User: The target is a bacterial transposase IS116/IS110/IS902 C-terminal domain-containing protein.

Target sequence: MANNHDPVSYALLQTIHGVGKILALIILYEIENIRRFASVQDFVSYSRLVKCAKESNGKKCGSGGSKIGNAHLKWAFSEAAVFFLNGNEPAKKYLDRLTKKHGKSKALSILAHKLGRAVYFMLKNKEAFDQNKFLNL

Starting nanobody, numbered sequentially along the chain: QVQLQESGGGLVQAGGSLRLSCVASGRLFNDGDPVWFRQAPGKERKFVAAINIPKIDDAESVKGRFTISRDNAKNTVHLQMNSLKPEDTAVYYCHSQGDNNNGFYWGKGTQVTVSS

A model of the two together, with the target as the first chain:
């Protein structure tokens, strides 16, 4: 099983509120090896957590390749964002602030993207999730 | 309700050994439970060892010096720490993912201080 491949990463993922055994296995399976991503930007792009939402006259978004990304990772981080809120009042307050500024749908996408970034650094640095740091508390 | 209790920390000279324990109350440990982390002042909690892997060099900083084991009869997991170095000084925590919805638990931690 995936946890026999990388039980360190499997354990690390489960330090995120709302990420249990099943979701951690899904995320780990789709990541394979976090070191294959040279940067956090490569990882979140692969996970389809960002979109080149606007054309900036050939700027950074102009790479325009045929990169398909991983829809399973996008789904997994979207689910992680939803589960992160269950029984987690500080996270709900954070989401409420994002919702007031951006609307609910975009707020959830921002949370999923932030979780994706956190996962990249957690796995790369072998560090547990730090909710207070994540939510700026 | 499940609680985790770490014990066995203390002050030890470099080159020495300590044996930490993590005991769960309220339920038996699952496979892969608990996992050991440590936190030096001002740093993040870093992975140390998990029960389902030989812990040799899973955390490069502990490079084959730490061994994790389980005593199912006592619902206890141990972390044997040998050849201790001052950089091993930290609060050591155990972490367990609960068996139900999204529950998880940290212990309160046990201080390990390694003096030169």
């Amino acid at each position: 099983m995936a946890n026999n491949h990388d039980p360190v990463s499997y354990a690390l993922l489960q330090t995120i509120h709302g990420v249990g055994k099943i979701l951690a296995l899904i995320i780990l399976y789709e990541i394979e090896n976090i070191r294959r991503f040279a940067s956090v930007q490569d990882f979140v792009s692969y996970s389809r957590l960002v979109k080149c939402a606007k054309e900036s006259n050939g700027k950074k978004c102009g790479s325009g390749g045929s990169k398909i990304g991983n829809a399973h990772l996008k789904w997994a981080f979207s689910e992680a964002a939803v589960f992160f809120l269950n029984g987690n009042e500080p996270a709900k307050k954070y989401l409420d602030r994002l919702t007031k500024k951006h609307g609910k749908s975009k707020a959830l996408s921002i949370l999923a993207h932030k979780l994706g970034r956190a996962v990249y650094f957690m796995l790369k640095n072998k560090e547990a999730f730090d909710q207070n740091k994540f939510l700026n508390l | 309700q499940v609680q985790l209790q770490e014990s066995g920390g203390g002050l030890v000279q470099a080159g020495g050994s300590l044996r930490l324990s993590c005991v769960a109350s309220g339920r038996l440990f699952n496979d892969g439970d608990p996992v050991w982390f440590r936190q030096a002042p001002g740093k993040e909690r870093k992975f140390v060892a998990a029960i389902n892997i030989p812990k040799i060099d899973d955390a490069e900083s502990v490079k084959g010096r730490f061994t994790i084991s389980r005593d199912n009869a006592k619902n206890t997991v141990h972390l044997q720490m040998n050849s201790l170095k001052p950089e091993d000084t930290a609060v050591y925590y155990c972490h367990s993912q609960g068996d139900n919805n999204n529950g998880f638990y940290w212990g309160k931690g046990t201080q390990v201080t390694v003096s030169s």

Advisor: All structures and outcomes here are computed predictions, and none has been measured in a laboratory.

User: What does D57T do in the binder's CDR2?

Advisor: Predicted binding is essentially unchanged. Asp57 has no consistent partner, while Thr57 rests against the target's Pro7. Trading a negative charge for this small contact brings no clear benefit, so the starting design remains the incumbent, the best so far.

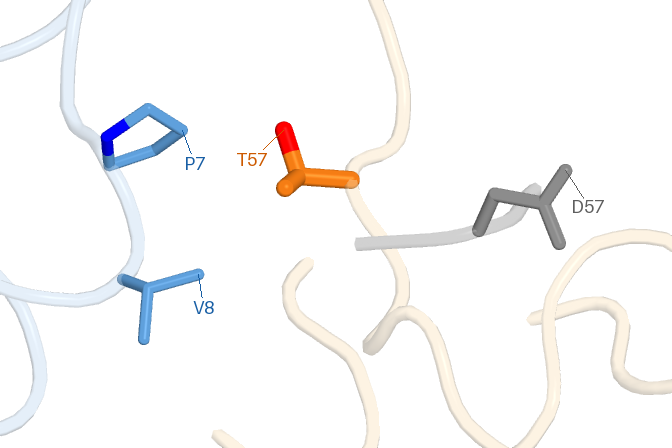
D57T near target Pro7 and Val8, with the old binder overlaid on the new pose, the old side chain gray, the new one orange and target residues blue. Each close-up shows one of several predicted models, with close polar atoms joined by dashes; the text follows the consensus of the predictions, so the two can differ.

User: How about Q97E/D99E/N102L in CDR3?

Advisor: Computed binding goes down sharply. In the incumbent, Gln97 lies against the target's Gln14, Asp99 has no lasting contact, and Asn102 grazes the target's His17 and Asn86. The variant cannot be placed reliably on the target, so there are no new contacts to interpret and no single substitution to blame. All are discarded.

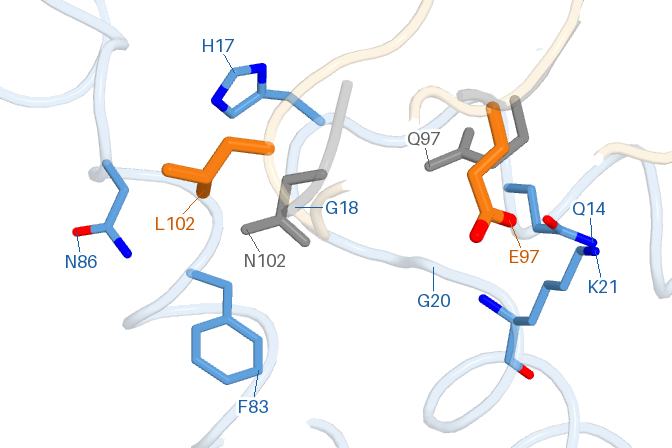
Q97E and N102L, with target residues including Gln14, His17 and Asn86.

User: What happens with V35I/D99G?

Advisor: This is a large predicted loss, and the incumbent stays. Val35 in CDR1 sits against the target's Ala11 and Asp99 has no regular partner, but the variant yields no trustworthy pose. A bulkier isoleucine might crowd the target helix, or glycine might loosen CDR3; the pair cannot separate these possibilities.

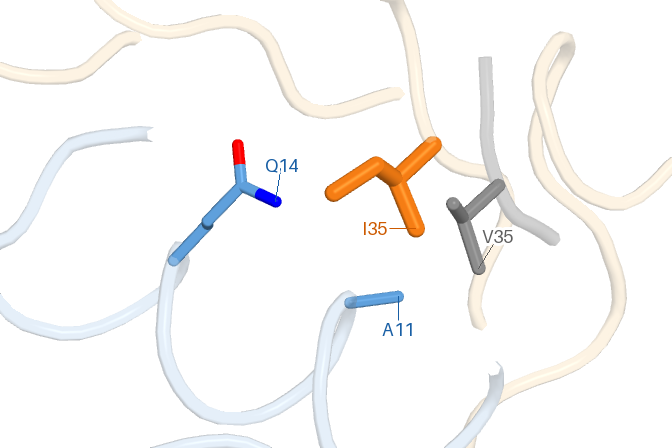
V35I beside target Ala11 and Gln14.

User: And L28V/F104T?

Advisor: The variant ranks higher and becomes the incumbent. In CDR1, neither Leu28 nor Val28 engages the target consistently. In CDR3, Phe104 leans on the target's His17, whereas Thr104 meets its Thr15. A smaller, polar side chain may fit better where the target helix ends, although an indirect contribution from L28V cannot be excluded.

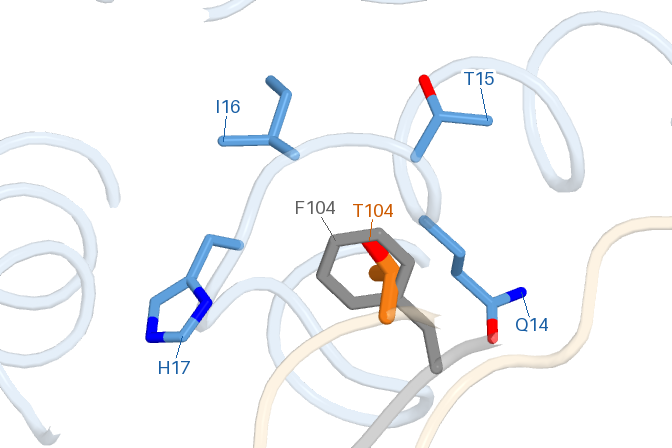
F104T with target Gln14, Thr15, Ile16 and His17.

User: What comes of H95E?

Advisor: Predicted binding is greatly reduced, so His95 is retained. This residue at the base of CDR3 presses against the target's Thr15, and with glutamate there the binder has no dependable placement. Plausibly, a carboxylate is costly to shield from water beside a neutral threonine, which cannot offset its charge.

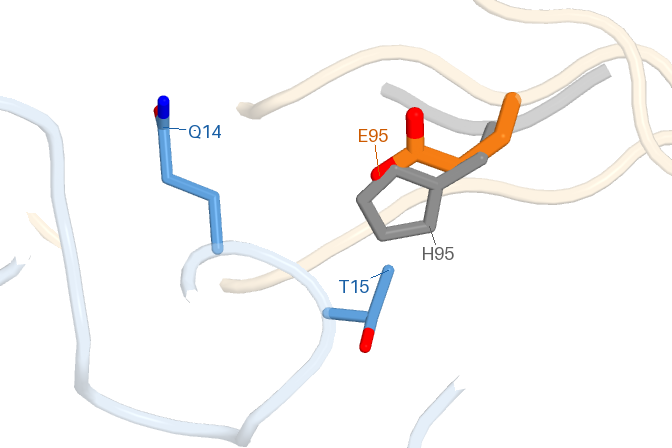
H95E beside target Gln14 and Thr15.

User: How does N100S compare?

Advisor: It ranks about level with the incumbent and is not carried forward. Asn100 in CDR3 only brushes the target's Gly20, and Ser100 makes no persistent contact. That marginal touch apparently contributes little.

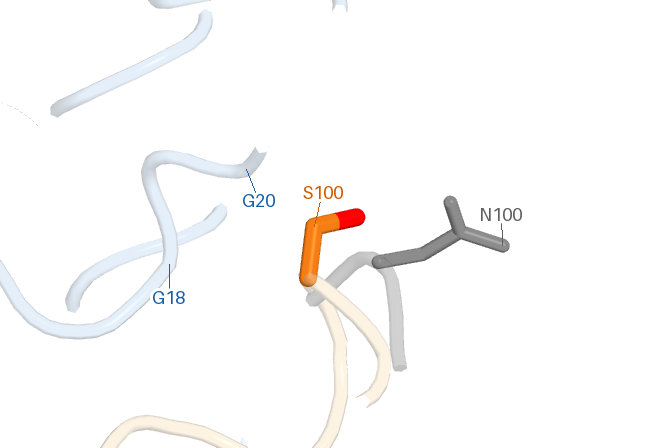
N100S near target Gly18 and Gly20.

User: What is the effect of G103F?

Advisor: Computed binding goes up, and Phe103 joins the incumbent. Gly103 in CDR3 only skims the target's His17 and Gly18, while the phenylalanine lies against its His17, Asn86 and Gly87. The broad ring probably helps by bridging target loops that glycine, lacking a side chain, cannot span.

Nearby, the binder's Gln97 gains a hydrogen bond to the backbone of target Gln14, and its Asn102 settles against target Gly18 with a backbone-to-backbone hydrogen bond. The predicted gain comes despite binder Val35 and Phe37 losing touch with target Ala11 and Leu12, respectively.

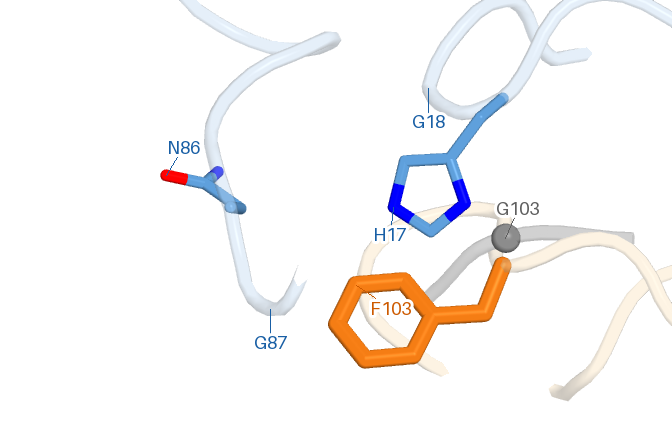
G103F with target His17, Gly18, Asn86 and Gly87.

User: What about N102S, next to it?

Advisor: Predicted binding is about the same, and Asn102 stays. The asparagine lies along the target's Gly18, Val19 and Gly20. Serine preserves the contact and backbone hydrogen bond with Gly18, but exchanges the remaining packing for a hydrogen bond to the Gly20 backbone. The binder's Phe37 also regains target Leu12. Either small polar residue seems to suit this loop, perhaps because both permit the backbone pairing.

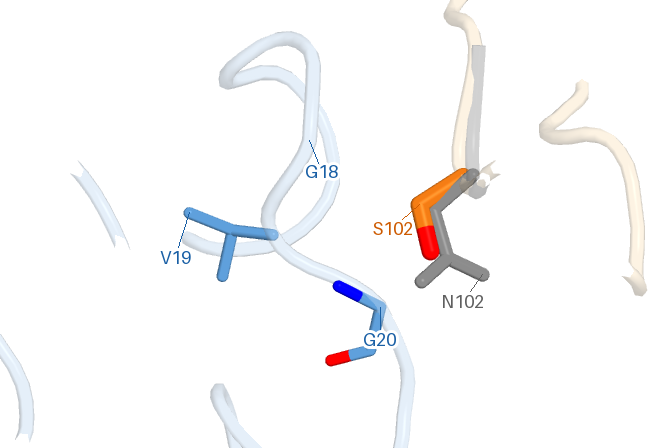
N102S alongside target Gly18, Val19 and Gly20.

User: How does D31E/I53V/F103N fare?

Advisor: It ranks lower and is set aside. Glu31 in CDR1 keeps the hydrogen bond that the Asp31 backbone makes to target Lys21, and Val53 in CDR2 touches target Pro7 as Ile53 does. Asn103 contacts and hydrogen-bonds to the target's His17, but lacks phenylalanine's reach to Asn86 and Gly87. Losing that bridge is the likeliest cause, though F103N is not tested alone.

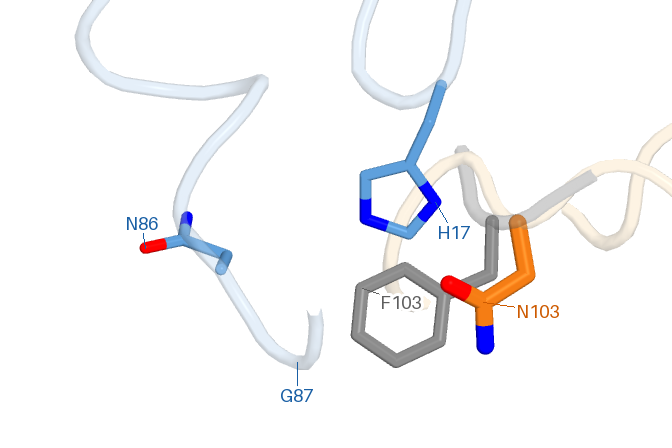
F103N with target His17, Asn86 and Gly87.

User: What does G32N/K55R/Q97N do?

Advisor: Predicted binding is improved, and all three substitutions enter the incumbent. In CDR1, Asn32 forms a hydrogen bond to target Lys21, where Gly32 has no stable contact. In CDR2, Lys55 grazes target Pro7, while Arg55 has no regular partner. In CDR3, Gln97 rests on target Gln14 and bonds to the backbones of Gln14 and Val19; the shorter Asn97 keeps the Val19 bond and bonds to the Gln14 side chain instead. Neutral amides appear well matched to this polar patch, but the credit belongs to the set.

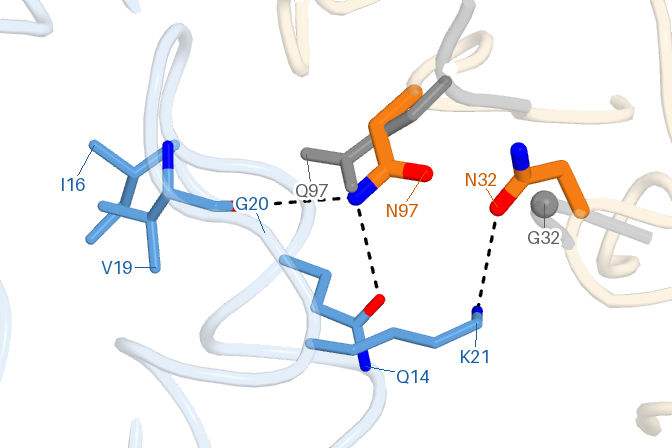
Q97N and G32N, with target residues including Gln14, Val19 and Lys21.

User: And F29S/P34F/N101T?

Advisor: The result is a predicted loss, leaving the incumbent in place. CDR1 positions 29 and 34 have no sustained target contact before or after, and Thr101 in CDR3 drops Asn101's faint touch on target Gly18.

Elsewhere, binder Asn32 and Asn97 lose their hydrogen bonds to target Lys21 and Val19, and binder Ile53 leaves Pro7. The binder's Asp33 and Lys46 gain salt bridges to target Lys21 and Glu127, and its Phe37 meets Leu12, but these apparently do not compensate.

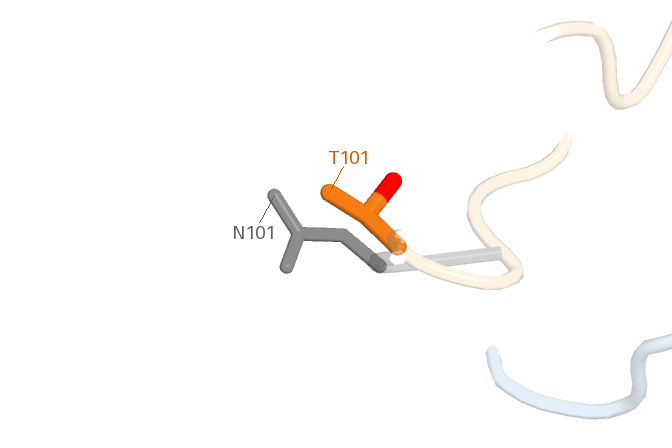
N101T, with no target residue close enough to be drawn.

User: What happens with N32T?

Advisor: Computed binding holds roughly steady, so Asn32 is kept. Thr32 hydrogen-bonds to the target's Lys21 just as asparagine does. A hydroxyl and an amide can both accept a bond from lysine, which may explain the tolerance.

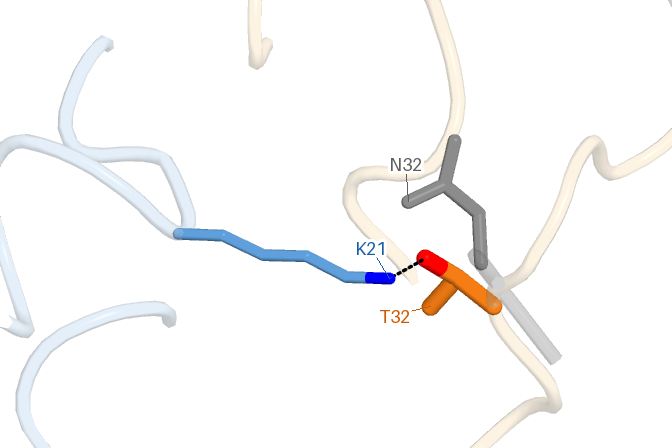
N32T beside target Lys21.

User: How about D57R/N97R?

Advisor: This variant ranks far lower and is dropped. Arg57 loses Asp57's slight contact with target Val8. Arg97 replaces asparagine's bond to the target's Gln14 side chain with one to its backbone, keeps the Val19 bond, and lies against Gln14 and Gly20.

Meanwhile, binder Asn102 comes away from target Val19 and Gly20, and binder Phe103 from Asn86, although new contacts form with the target's Leu12, Thr15 and His17. The long arginine may displace its CDR3 neighbors, but the added positive charge at either position could also matter.

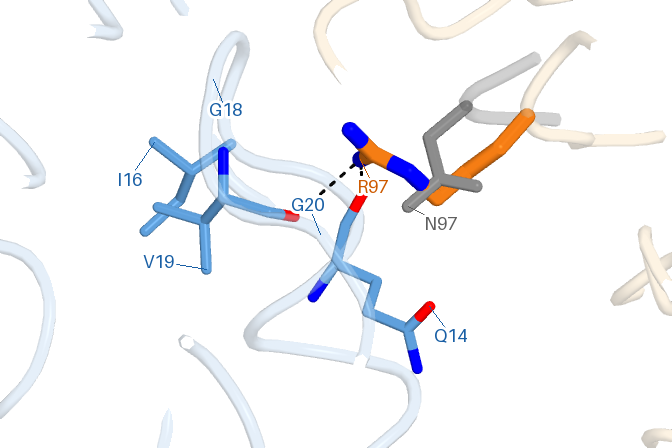
N97R with target Gln14, Ile16, Gly18, Val19 and Gly20.

User: What is the outcome of N102Y/F103P?

Advisor: Predicted binding is reduced, and neither substitution is adopted. Tyr102 retains the backbone pairing with target Gly18 but loses asparagine's packing from Gly18 through Gly20. Pro103 scarcely reaches target His17 and gives up Asn86 and Gly87. The binder's Asn32 and Asn97 also lose their existing hydrogen bonds, with Asn97 switching to the backbone of target Gln14. Removing the phenyl ring and constraining the loop with proline could explain this, though tyrosine's bulk may contribute.

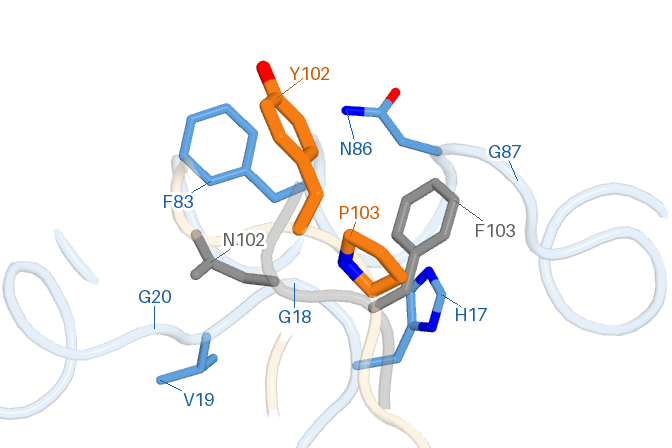
N102Y and F103P, with target residues including His17, Gly18, Asn86 and Gly87.

User: Where does N32K/I53Y/T104I rank?

Advisor: Much lower than the incumbent, which stands. Lys32 merely brushes target Gln14 and Lys21, replacing a hydrogen bond to Lys21 with a potentially repulsive charge. Tyr53 loses isoleucine's contact with target Pro7. Thr104 touches target His17 in the current incumbent, while Ile104 spreads across Thr15, Ile16 and His17.

The binder's Arg55 picks up target Asn3 and Asn4, but its Asp31 loses the bond to Lys21 and its Asn102 leaves Val19 and Gly20. Any of the substitutions could be responsible.

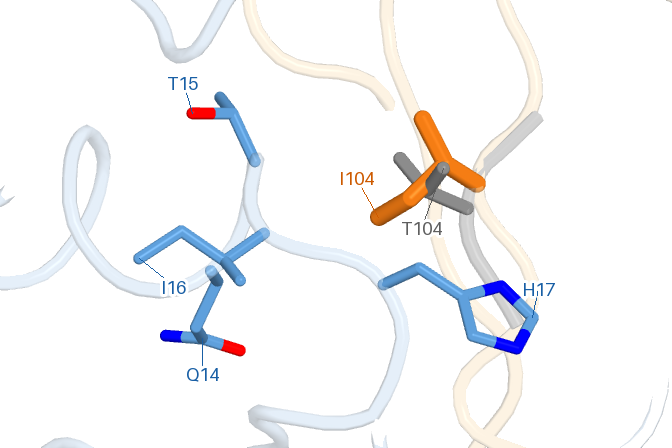
T104I with target Gln14, Thr15, Ile16 and His17.

User: What does P34F do alone?

Advisor: Computed binding goes down, so Pro34 stays. Neither residue contacts the target consistently, yet the binder's Asn32 and Asn97 again lose their bonds to target Lys21 and Val19, and its Ile53 leaves Pro7. Binder Asp33 gains a salt bridge to Lys21, while Val35 and Phe37 regain target Ala11 and Leu12. The resemblance to F29S/P34F/N101T suggests that proline acts indirectly, perhaps by holding CDR1 in shape.

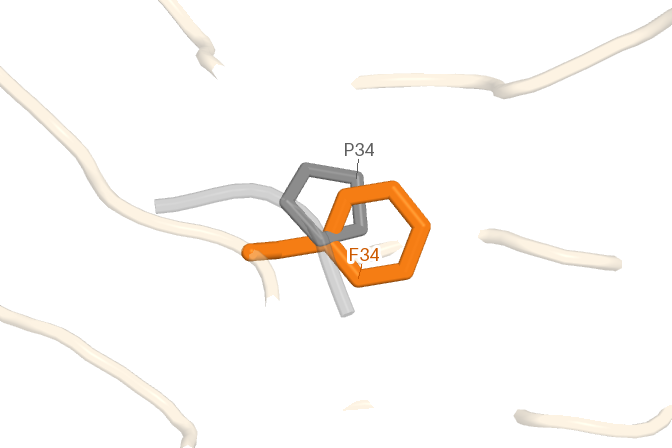
P34F, with no target residue near enough to be shown.

User: And N101Q/T104I?

Advisor: It brings a large predicted loss and is not kept. Gln101 loses asparagine's light touch on target Gly18, while Ile104 adds target Thr15 to threonine's His17 contact. Binder His95 gains a hydrogen bond to the backbone of target Gln14, but binder Asn97 loses its bond to Val19. These shifts do not readily explain so large a drop. Both variants containing Ile104 rank far lower, which casts suspicion on it without isolating it.

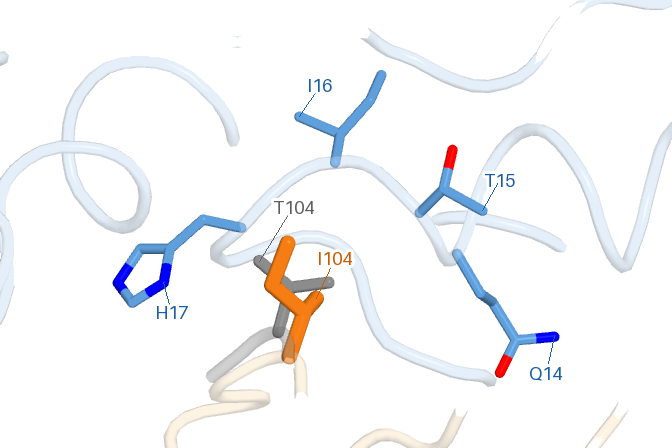
T104I beside target Gln14, Thr15, Ile16 and His17.

User: Which design is best overall?

Advisor: The incumbent carrying L28V/G32N/K55R/Q97N/G103F/F104T ranks far higher than the start, and its interface is predicted with confidence.

Final sequence: QVQLQESGGGLVQAGGSLRLSCVASGRVFNDNDPVWFRQAPGKERKFVAAINIPRIDDAESVKGRFTISRDNAKNTVHLQMNSLKPEDTAVYYCHSNGDNNNFTYWGKGTQVTVSS

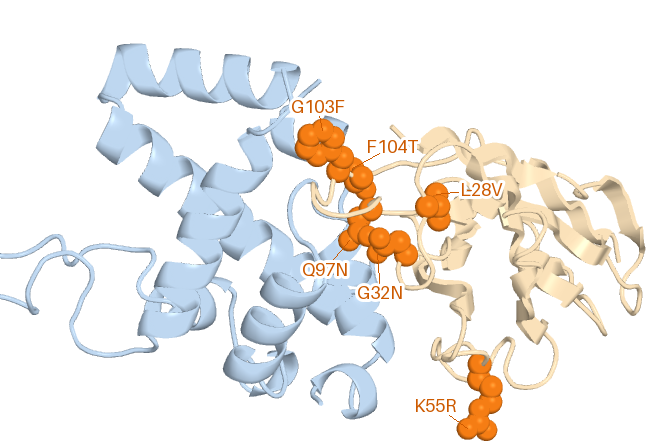
The whole final complex, with the target pale blue, the binder pale orange and side chains that differ from the start as orange spheres.

User: What does this target want from a binder?

Advisor: The predictions favor a CDR3 that follows the target from Gln14 to Gly20. The clearest preference is phenylalanine at binder position 103, bridging target His17, Asn86 and Gly87. They also favor histidine at 95 against target Thr15, and a small polar residue at 102 whose backbone pairs with Gly18. Combined substitutions suggest a neutral amide at 97, threonine at 104, and a neutral hydrogen-bond acceptor at 32 facing target Lys21.

The binder's framework supplies much of the remaining modelled interface, though no variant probes it. Its aromatic Phe37 and Trp106 cover target Thr15 and Ala128, and its Phe47 covers Val8 and Ala11. Binder Glu44 forms a salt bridge with target Lys133, while Arg45 and Lys46 bond to the target backbone at Ala128 and Asn125.

The predictions disfavor glutamate at 95 and phenylalanine in place of Pro34. Less certainly, because other substitutions accompany them, they argue against either charge at 97, lysine at 32, bulky residues at 102, losing the ring at 103 and isoleucine at 104.